# Editing an antibody Fv against Darcynin 1

The target is Darcynin 1, a bacterial protein. The site is a helical stretch rich in alanine, the loop after it and a short strand, with several arginines nearby.

Target sequence: MSDRPRLIAVVTLQVHPAWLALTRAERSARVAALAPVLARYPDVRVRWCDADALGRGYTDFALCEFDDLLRYHSLWEELRDTPLFTTPYMELRDALLGIEDGYRHHESQRREA

Starting Fv: VH: QVQLVQSGAEVKKPGSSVKVSCKASGGILRKYIISWVRQAPGQGLEWMGWIFHNVALTNYAQKFQGRVIITADESSNTAYMELNSLKSEDTAVYYCAKMNYEREDEYGYYTYYALDIWGQGTMVTVSS VL: DIVLTQTPLSLPVSLGDQASISCRSSQSLLDSNGNNDLHWYLQKPGQSPKLLIYKASNRASGVPDRFSGSGSGTDFTLKISRVEAEDLGVYFCSQNDLALPGTFGAGTKLELK

Structure prediction before any mutation:
Amino acid sequence: MSDRPRLIAVVTLQVHPAWLALTRAERSARVAALAPVLARYPDVRVRWCDADALGRGYTDFALCEFDDLLRYHSLWEELRDTPLFTTPYMELRDALLGIEDGYRHHESQRREA
Amino acid sequence: QVQLVQSGAEVKKPGSSVKVSCKASGGILRKYIISWVRQAPGQGLEWMGWIFHNVALTNYAQKFQGRVIITADESSNTAYMELNSLKSEDTAVYYCAKMNYEREDEYGYYTYYALDIWGQGTMVTVSS
Amino acid sequence: DIVLTQTPLSLPVSLGDQASISCRSSQSLLDSNGNNDLHWYLQKPGQSPKLLIYKASNRASGVPDRFSGSGSGTDFTLKISRVEAEDLGVYFCSQNDLALPGTFGAGTKLELK
């Protein structure tokens, strides 16, 4: 089994007024249009979260789990080229990237070395 | 080899709901796109929707919007299709099916194209 | 929605005959990668559908070479060069673009004369 640690990204998003003006059906269609892009990167797990009043400077975020940084990067480059972001209906605000249990991984390698 | 095993036949009254399960073995269901397709007696196939649990996306056919809920449970490796406000016209065999894909290079062109693995089907009868 | 029109709806044959089934799409199924997202399934009596042909012309694993698919854009054909008893059943064409609703043709019943 691979020893590679899991990487976690929190990608914060800002919804634009144009998105809020869409009906639920229109929003659903635009989200469904992301499926072919996301399907090309099944090794990046994504959970979508509403932040709304809980967030400071963002309305939503995507929690991404992966073990290959280049795959995560390619996914978001393709997502940014979709009409969801180019119209724009949403703006990518920030990405917080970290290594899950990174300290334990570091300790394990020192003891083996 | 991936296999999909569905829950058993059900008899329901109009106005009630049904929830059909689809358990995967030989693979991790969360990573698949699982489609639900039904077939009324003597009729053709009708797509209902799909779930891509890995990225928390669902898509429903407009005909079923508001009545169908497709979910997945990672811990039990099972997908579910719930159809509410049942009518006699909903009498059908309900299938779950996994979408086929290939990876072409290390940067991951997964090609999704067709439903290659089907569950055995679940007969749902709605009678007054 | 994309409408798939199959002809004929019933195709009586003798064993050993050549059979040909047509599927016409209301919109082009040619994607940006040059693939036709048109697939063929066989449903034998009392069984679940099984994939025969994907992307218009590719045989699925274990499918005999007497089955062939052809066509592009809006017009597609499934051919069986020599019908065998195990080929009897209902044939469906299907399109499955993740960004659009998936649809099926009405089916073609291949049956003995």

Every structure and outcome here comes from computation, and no affinity has been measured. Binder residues carry HC (heavy chain) or LC (light chain), unprefixed residues belong to the target, and numbering is sequential along each chain.

In the starting model, CDR-H2 lies against the helix and along the strand, CDR-H3 reaches Arg40 and Arg71, and CDR-L3 meets Pro36. Each candidate is built from and compared with the parent, the best design so far.

## Candidate 1: HC R30K + HC N54G + LC A99I

HC Arg30 lies against Arg45 despite their like charges, and LC Ala99 touches Pro36. HC Asn54 hydrogen-bonds to the backbone of Pro42 and Val44, contacts Arg45 and pairs backbone to backbone with Val46.

The candidate scores far below the parent, and no reliable binding arrangement emerges. Glycine cannot make asparagine's side-chain hydrogen bonds, which is a plausible cause, though the other edits may contribute.

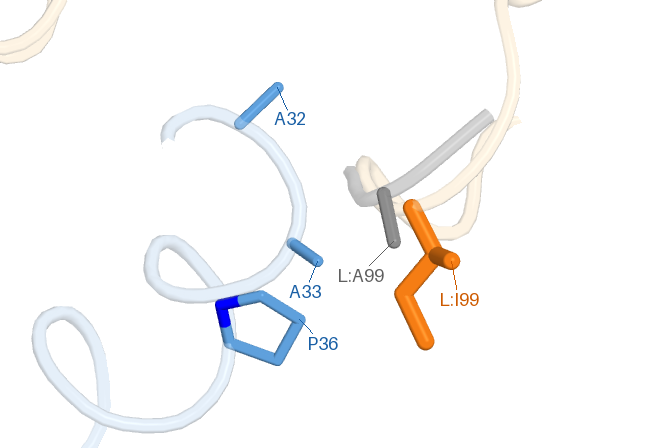
LC A99I overlaid on the parent's pose near Ala32, Ala33 and Pro36, with the old side chain gray, the new one orange and target residues blue. Here and below, any dashes link polar atoms that lie close in one sampled model; the description keeps to bonds found in a majority of the models.

## Candidate 2: HC N54M + HC Y110L + LC L98F

HC Asn54 bonds to the target's loop, HC Tyr110 rests on Arg40 and Pro42, and LC Leu98 covers Ala35 and Pro36.

Predicted binding is much weaker, with the Fv's placement uncertain. Methionine offers no amide to the target's backbone, so the same hydrogen bonds are a suspect.

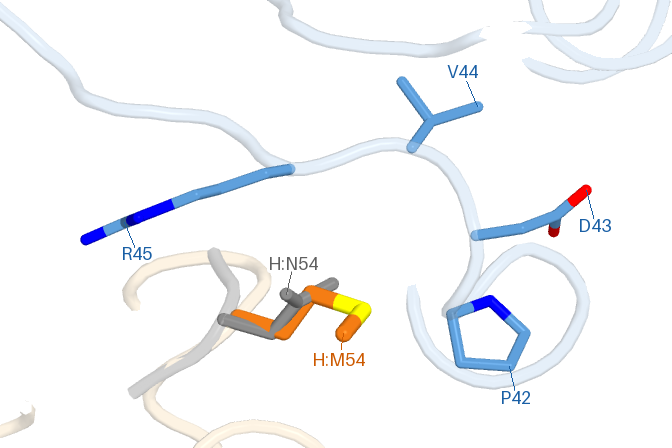
HC N54M overlaid on the parent's pose beside Pro42, Asp43, Val44 and Arg45.

## Candidate 3: HC V55S + HC A56M

HC Val55 contacts Leu38 and Val46 and makes a backbone hydrogen bond to Trp48. HC Ala56 only grazes Val46 and Trp48.

This pair is expected to help, and it becomes the parent. HC Ser55 gives up Val46 but keeps Leu38 and the Trp48 bond, while HC Met56 reaches Arg47. HC Phe52 and HC Asn54 gain Pro42, and HC Tyr112 bonds to the Ala39 backbone. Methionine's flexible chain may suit arginine's hydrocarbon stem, and the smaller serine may let the loop settle.

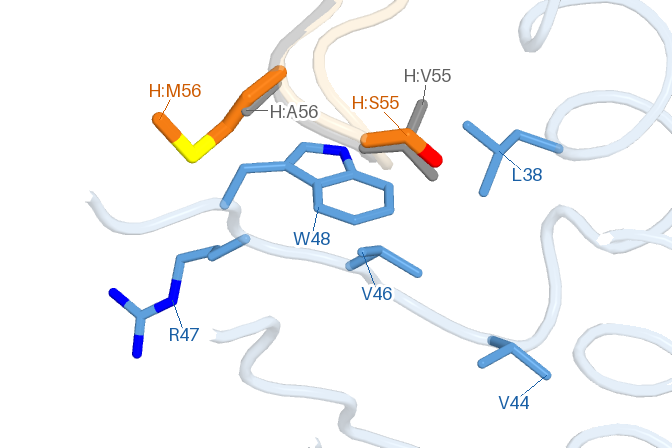
HC V55S + HC A56M with Leu38, Val46, Arg47 and Trp48.

## Candidate 4: HC L29I + HC D105S

Neither HC Leu29 in CDR-H1 nor HC Asp105 in CDR-H3 touches the target consistently.

The candidate scores level with the parent, which stays. Both replacements also remain clear of the target, probably explaining the lack of effect.

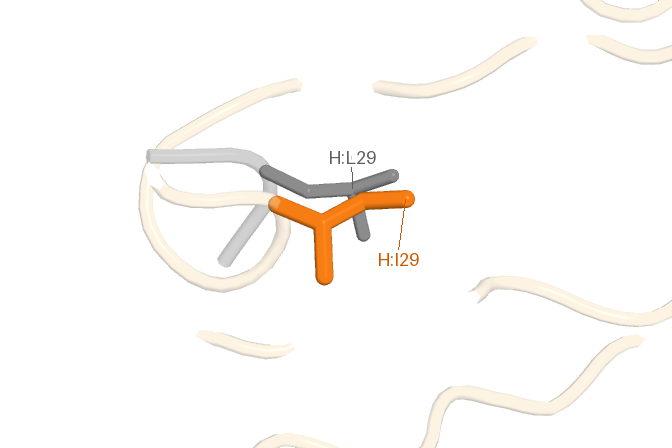
HC L29I, with no target residue close enough to draw.

## Candidate 5: HC Y101D + HC E102V + HC Y109D

All three sit in CDR-H3. HC Tyr101 and HC Glu102 have no steady partner, while HC Tyr109 lies against Arg40 and Tyr41.

Predicted binding is stronger, and all three edits carry forward. HC Val102 now meets Arg40, while neither aspartate holds a contact. HC Lys31 gains Pro42, HC Trp50 gains Ala32 and HC Tyr113 gains Pro36. HC Phe52 and HC Tyr110 leave Pro42, and HC Tyr112 loses its Ala39 bond.

Valine against the arginine stem is a reasonable explanation, but a reshaped loop or added negative charge near a basic surface could also matter.

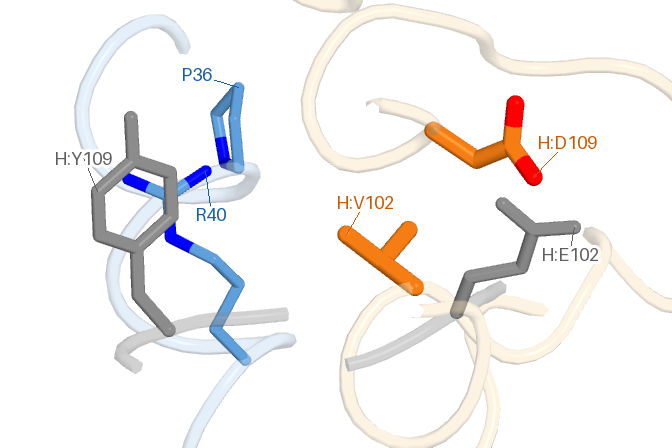
HC Y109D + HC E102V near Pro36 and Arg40, with the old binder overlaid on the new pose.

## Candidate 6: HC M56P

HC Met56 in CDR-H2 rests against Arg47.

Proline here is expected to hurt. It only brushes Val46, and the Arg47 contact disappears. HC Val102 also loses Arg40, while HC Asn54 gains Arg45. This single edit suggests that methionine's reach matters, although proline may also distort the backbone beside the strand.

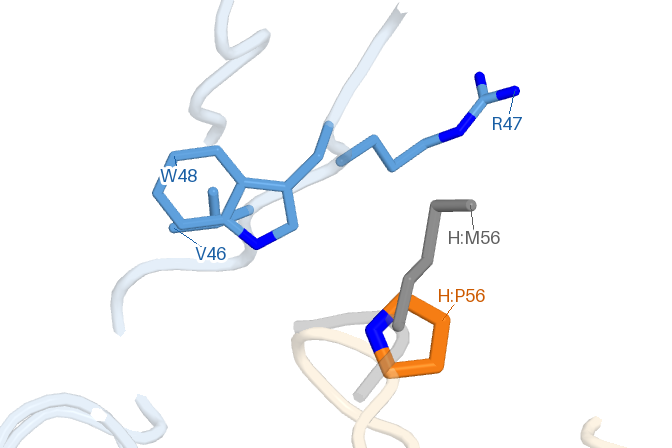
HC M56P beside Val46, Arg47 and Trp48.

## Candidate 7: HC V102W + HC Y110W + LC L98N

HC Val102 touches Arg40, HC Tyr110 now has no lasting contact, and LC Leu98 covers Ala35 and Pro36.

The result scores below the parent. Both tryptophans reach Arg40, and HC Trp102 adds Ala39, but LC Asn98 leaves the helix and LC Ala99 loses a contact with Ala33. Putting a polar residue over a nonpolar patch may cost more than the rings recover, or the rings may be too bulky.

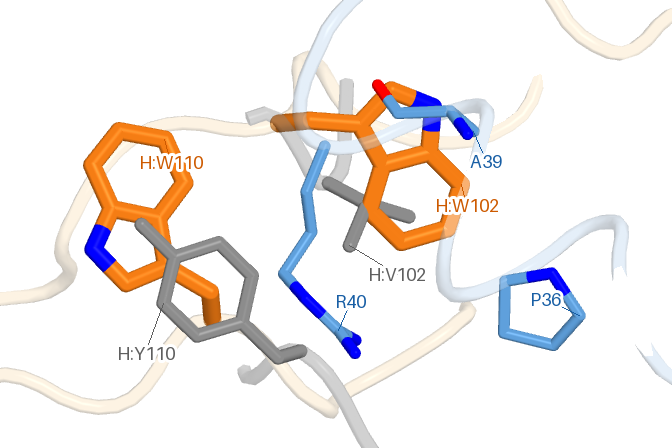
HC V102W + HC Y110W near Pro36, Ala39 and Arg40.

## Candidate 8: HC N54Y + HC V102Y

HC Asn54 touches Pro42 and hydrogen-bonds to the backbone of Pro42, Val44 and Val46. HC Val102 contacts Arg40.

Predicted binding is far weaker, and no dependable pose is found. Tyrosine likely cannot reproduce asparagine's short-range bonds. Glycine, methionine and tyrosine at HC 54 have each accompanied a lost pose, though always alongside other edits.

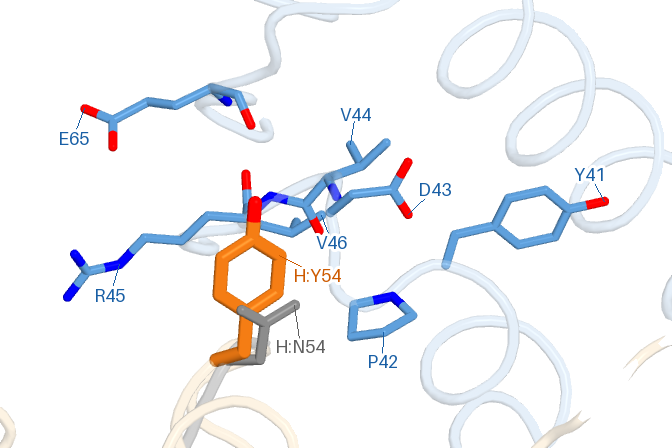
HC N54Y overlaid on the parent's pose among Tyr41, Pro42, Asp43, Val44, Arg45 and Val46.

## Candidate 9: HC D116E

HC Asp116, at the base of CDR-H3, makes no regular target contact.

Predicted binding is essentially unchanged, so the parent stays. The glutamate keeps the charge and remains off the target. HC Asn54 picks up Arg45 without evident benefit.

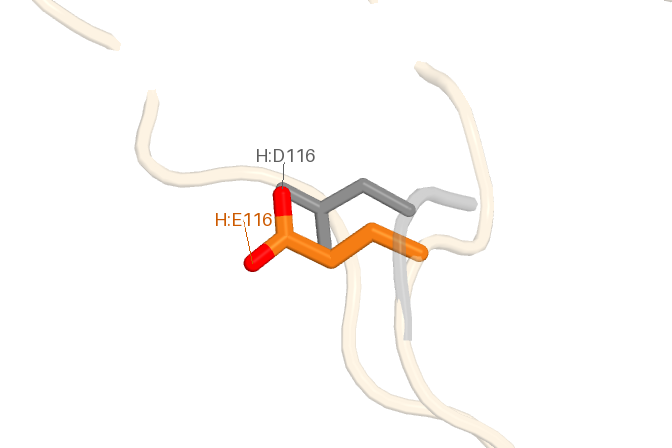
HC D116E, with no target residue within drawing range.

## Candidate 10: HC N59W + HC R103W + HC Y110K

HC Asn59 touches Ala32, HC Arg103 lies against Arg40 and Pro42 in this parent, and HC Tyr110 has no steady partner.

Together the edits make no clear difference and are not kept. HC Trp59 retains Ala32, HC Trp103 retains only Arg40, and HC Lys110 skims Arg40. These positions seem tolerant, although opposing effects could cancel.

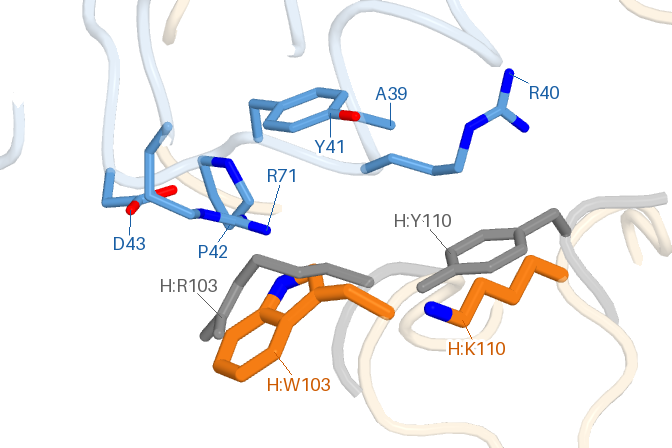
HC R103W + HC Y110K near Ala39, Arg40, Pro42 and Arg71.

## Candidate 11: HC R30I + HC L57F + HC Y110A

HC Arg30 sits against Arg45, HC Leu57 fits against Ala35 and Leu38, and HC Tyr110 is unengaged.

This combination is expected to hurt badly, and the complex has no trustworthy pose. Phenylalanine may crowd the helix where leucine fits, or HC Arg30 may matter despite its charge. HC 110 is a less likely cause, since its tyrosine holds no steady contact.

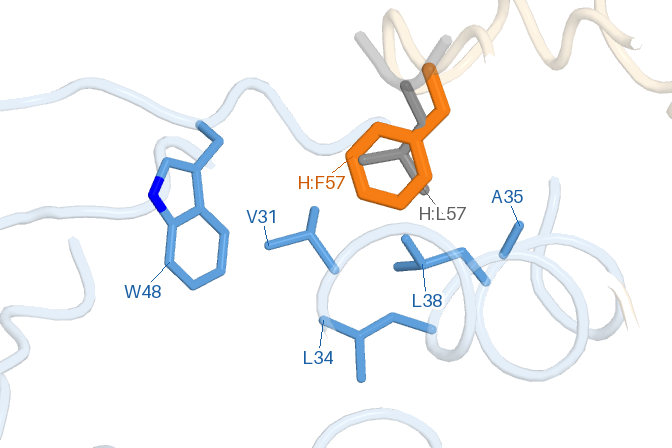
HC L57F near Val31, Leu34, Ala35, Leu38 and Trp48.

## Candidate 12: LC P101A

LC Pro101 in CDR-L3 has no consistent contact with the target.

The candidate scores above the parent and replaces it. The alanine makes no contact either, but its neighbors shift: LC Ala99 gains Ala32, and LC Leu100 takes over Pro36 from LC Leu98. Removing proline's backbone constraint probably lets the loop sit better on the helix.

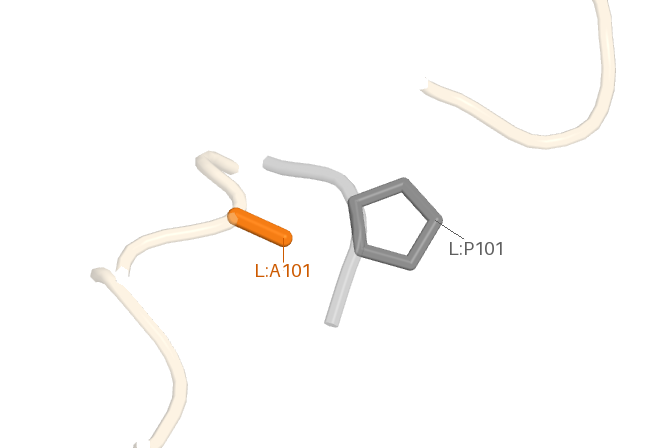
LC P101A, with no target residue near enough to show.

## Candidate 13: HC M99L + HC Y110D + HC D116E

HC Met99, HC Tyr110 and HC Asp116 all lack steady target contacts.

Predicted binding stays about the same, and the parent is retained. None of the replacements engages the target. HC Arg103 no longer sits near the like-charged Arg71, but that brings no visible gain.

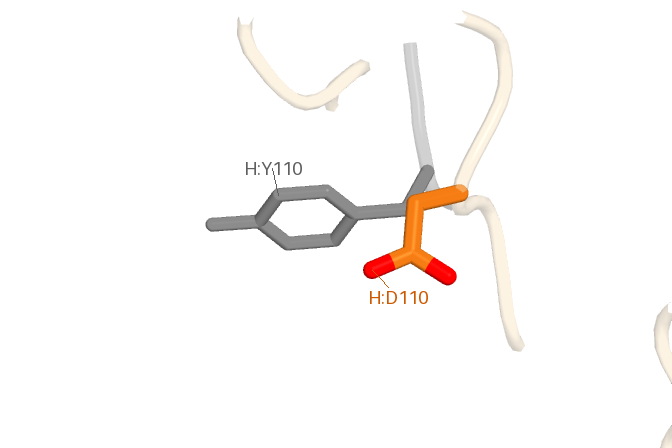
HC Y110D, with no target residue close enough to draw.

## Candidate 14: HC M99L + HC Y110D

The same unengaged HC Met99 and HC Tyr110 change, this time with HC Asp116 intact.

The candidate roughly ties with the parent and is set aside. Neither new residue finds a partner, so extra negative charge at HC 110 appears to offer little.

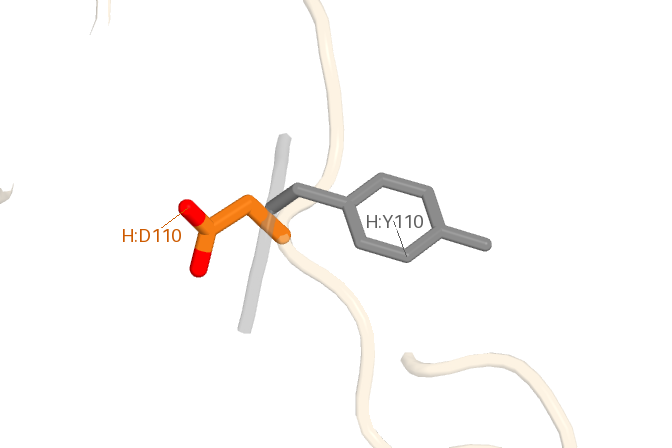
HC Y110D, again without a target residue in drawing range.

## Candidate 15: HC S55V + HC V102E

Both edits restore starting residues. HC Ser55 touches Leu38 and makes the backbone bond to Trp48, while HC Val102 now contacts both Ala39 and Arg40.

This pair scores far below the parent. HC Val55 keeps serine's contacts and regains Val46, but HC Glu102 holds no contact, not even a salt bridge to Arg40. HC Lys31 and HC Asn54 lose Pro42 and HC Ile33 loses Ala39, while HC Tyr110 gains Pro42 and HC Asn54 gains Arg45. Lost nonpolar contact at HC 102 is the likelier cause, though it is not isolated.

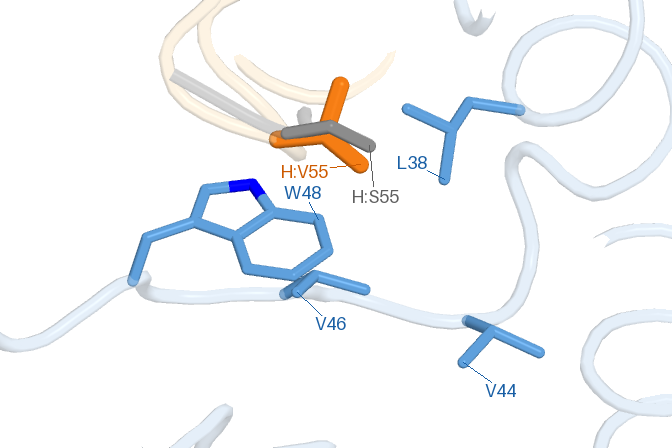
HC S55V with Leu38, Val44, Val46 and Trp48.

## Candidate 16: HC S55D

HC Ser55 sits against Leu38, with its backbone bond to Trp48.

With this edit alone, predicted binding is much weaker and the pose becomes unreliable. Serine and valine both allow a defined complex, so the trouble is probably the cost of burying a charge among Leu38, Val46 and Trp48.

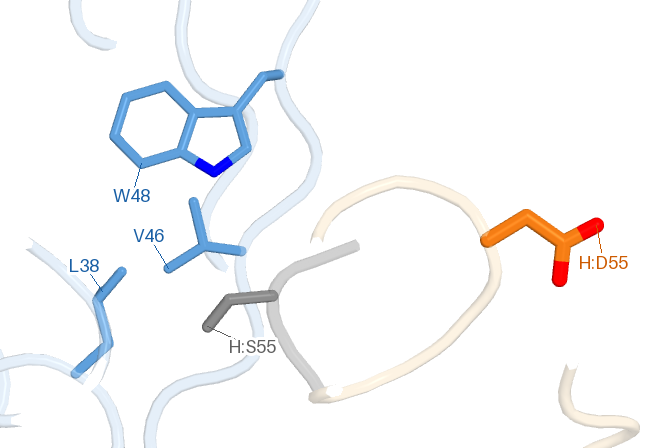
HC S55D overlaid on the parent's pose beside Leu38, Val46 and Trp48.

## Candidate 17: HC M56S + HC V102E + HC Y113T

HC Met56 contacts Arg47, and HC Val102 contacts Ala39 and Arg40. HC Tyr113 rests on Pro36 and hydrogen-bonds to Arg40.

These edits are expected to hurt substantially. HC Ser56 only grazes the strand, while HC Glu102 and HC Thr113 lose hold of the target. The gains elsewhere, including a salt bridge from HC Asp109 to Arg40 and HC Tyr110 meeting Ala39, apparently cannot replace that close fit.

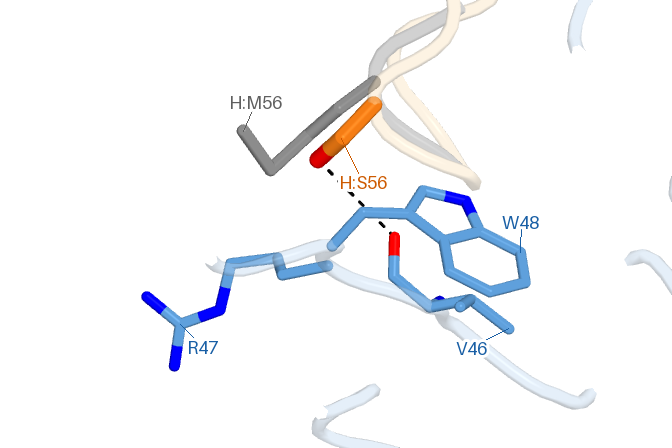
HC M56S beside Val46, Arg47 and Trp48.

## The best design and what this target wants

Candidate 12 is the best overall, carrying HC V55S + HC A56M + HC Y101D + HC E102V + HC Y109D + LC P101A. It scores far above the start, with a confidently predicted interface.

Final Fv: VH: QVQLVQSGAEVKKPGSSVKVSCKASGGILRKYIISWVRQAPGQGLEWMGWIFHNSMLTNYAQKFQGRVIITADESSNTAYMELNSLKSEDTAVYYCAKMNDVREDEYGDYTYYALDIWGQGTMVTVSS VL: DIVLTQTPLSLPVSLGDQASISCRSSQSLLDSNGNNDLHWYLQKPGQSPKLLIYKASNRASGVPDRFSGSGSGTDFTLKISRVEAEDLGVYFCSQNDLALAGTFGAGTKLELK

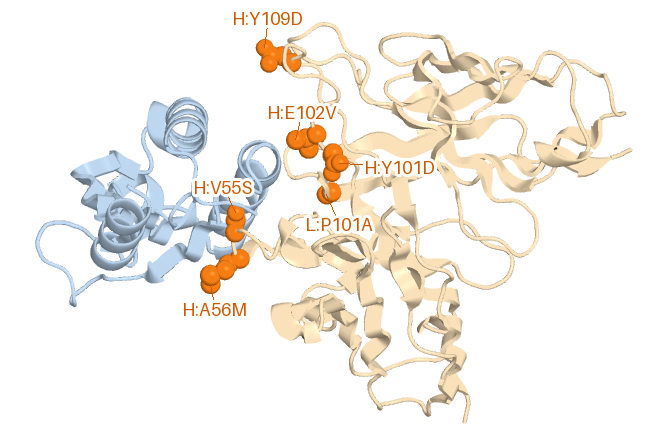
The final complex, with the target pale blue, the binder pale orange and side chains that differ from the start as orange spheres.

Along the target's loop and strand, the predictions favor asparagine at HC 54 for backbone hydrogen bonds, a small uncharged residue at HC 55, and a long nonpolar side chain at HC 56 to reach Arg47. Framework HC Glu74 keeps a salt bridge to Arg45, though it is never varied.

On the helix, they favor mostly nonpolar contact from HC Trp50, HC Phe52 and HC Leu57, with compact HC Val102 against Ala39 and Arg40 and HC Tyr113 spanning Pro36 and Arg40. Alanine at LC 101 is preferred to proline, apparently because it helps LC Ala99 and LC Leu100 meet the helix.

The clearest things to avoid are aspartate at HC 55 and proline at HC 56, each tested alone. Combined edits also argue against replacing HC Asn54 or putting glutamate or a large ring at HC 102. Despite the site's arginines, the predictions favor close fit and backbone hydrogen bonds over simply adding acidic residues.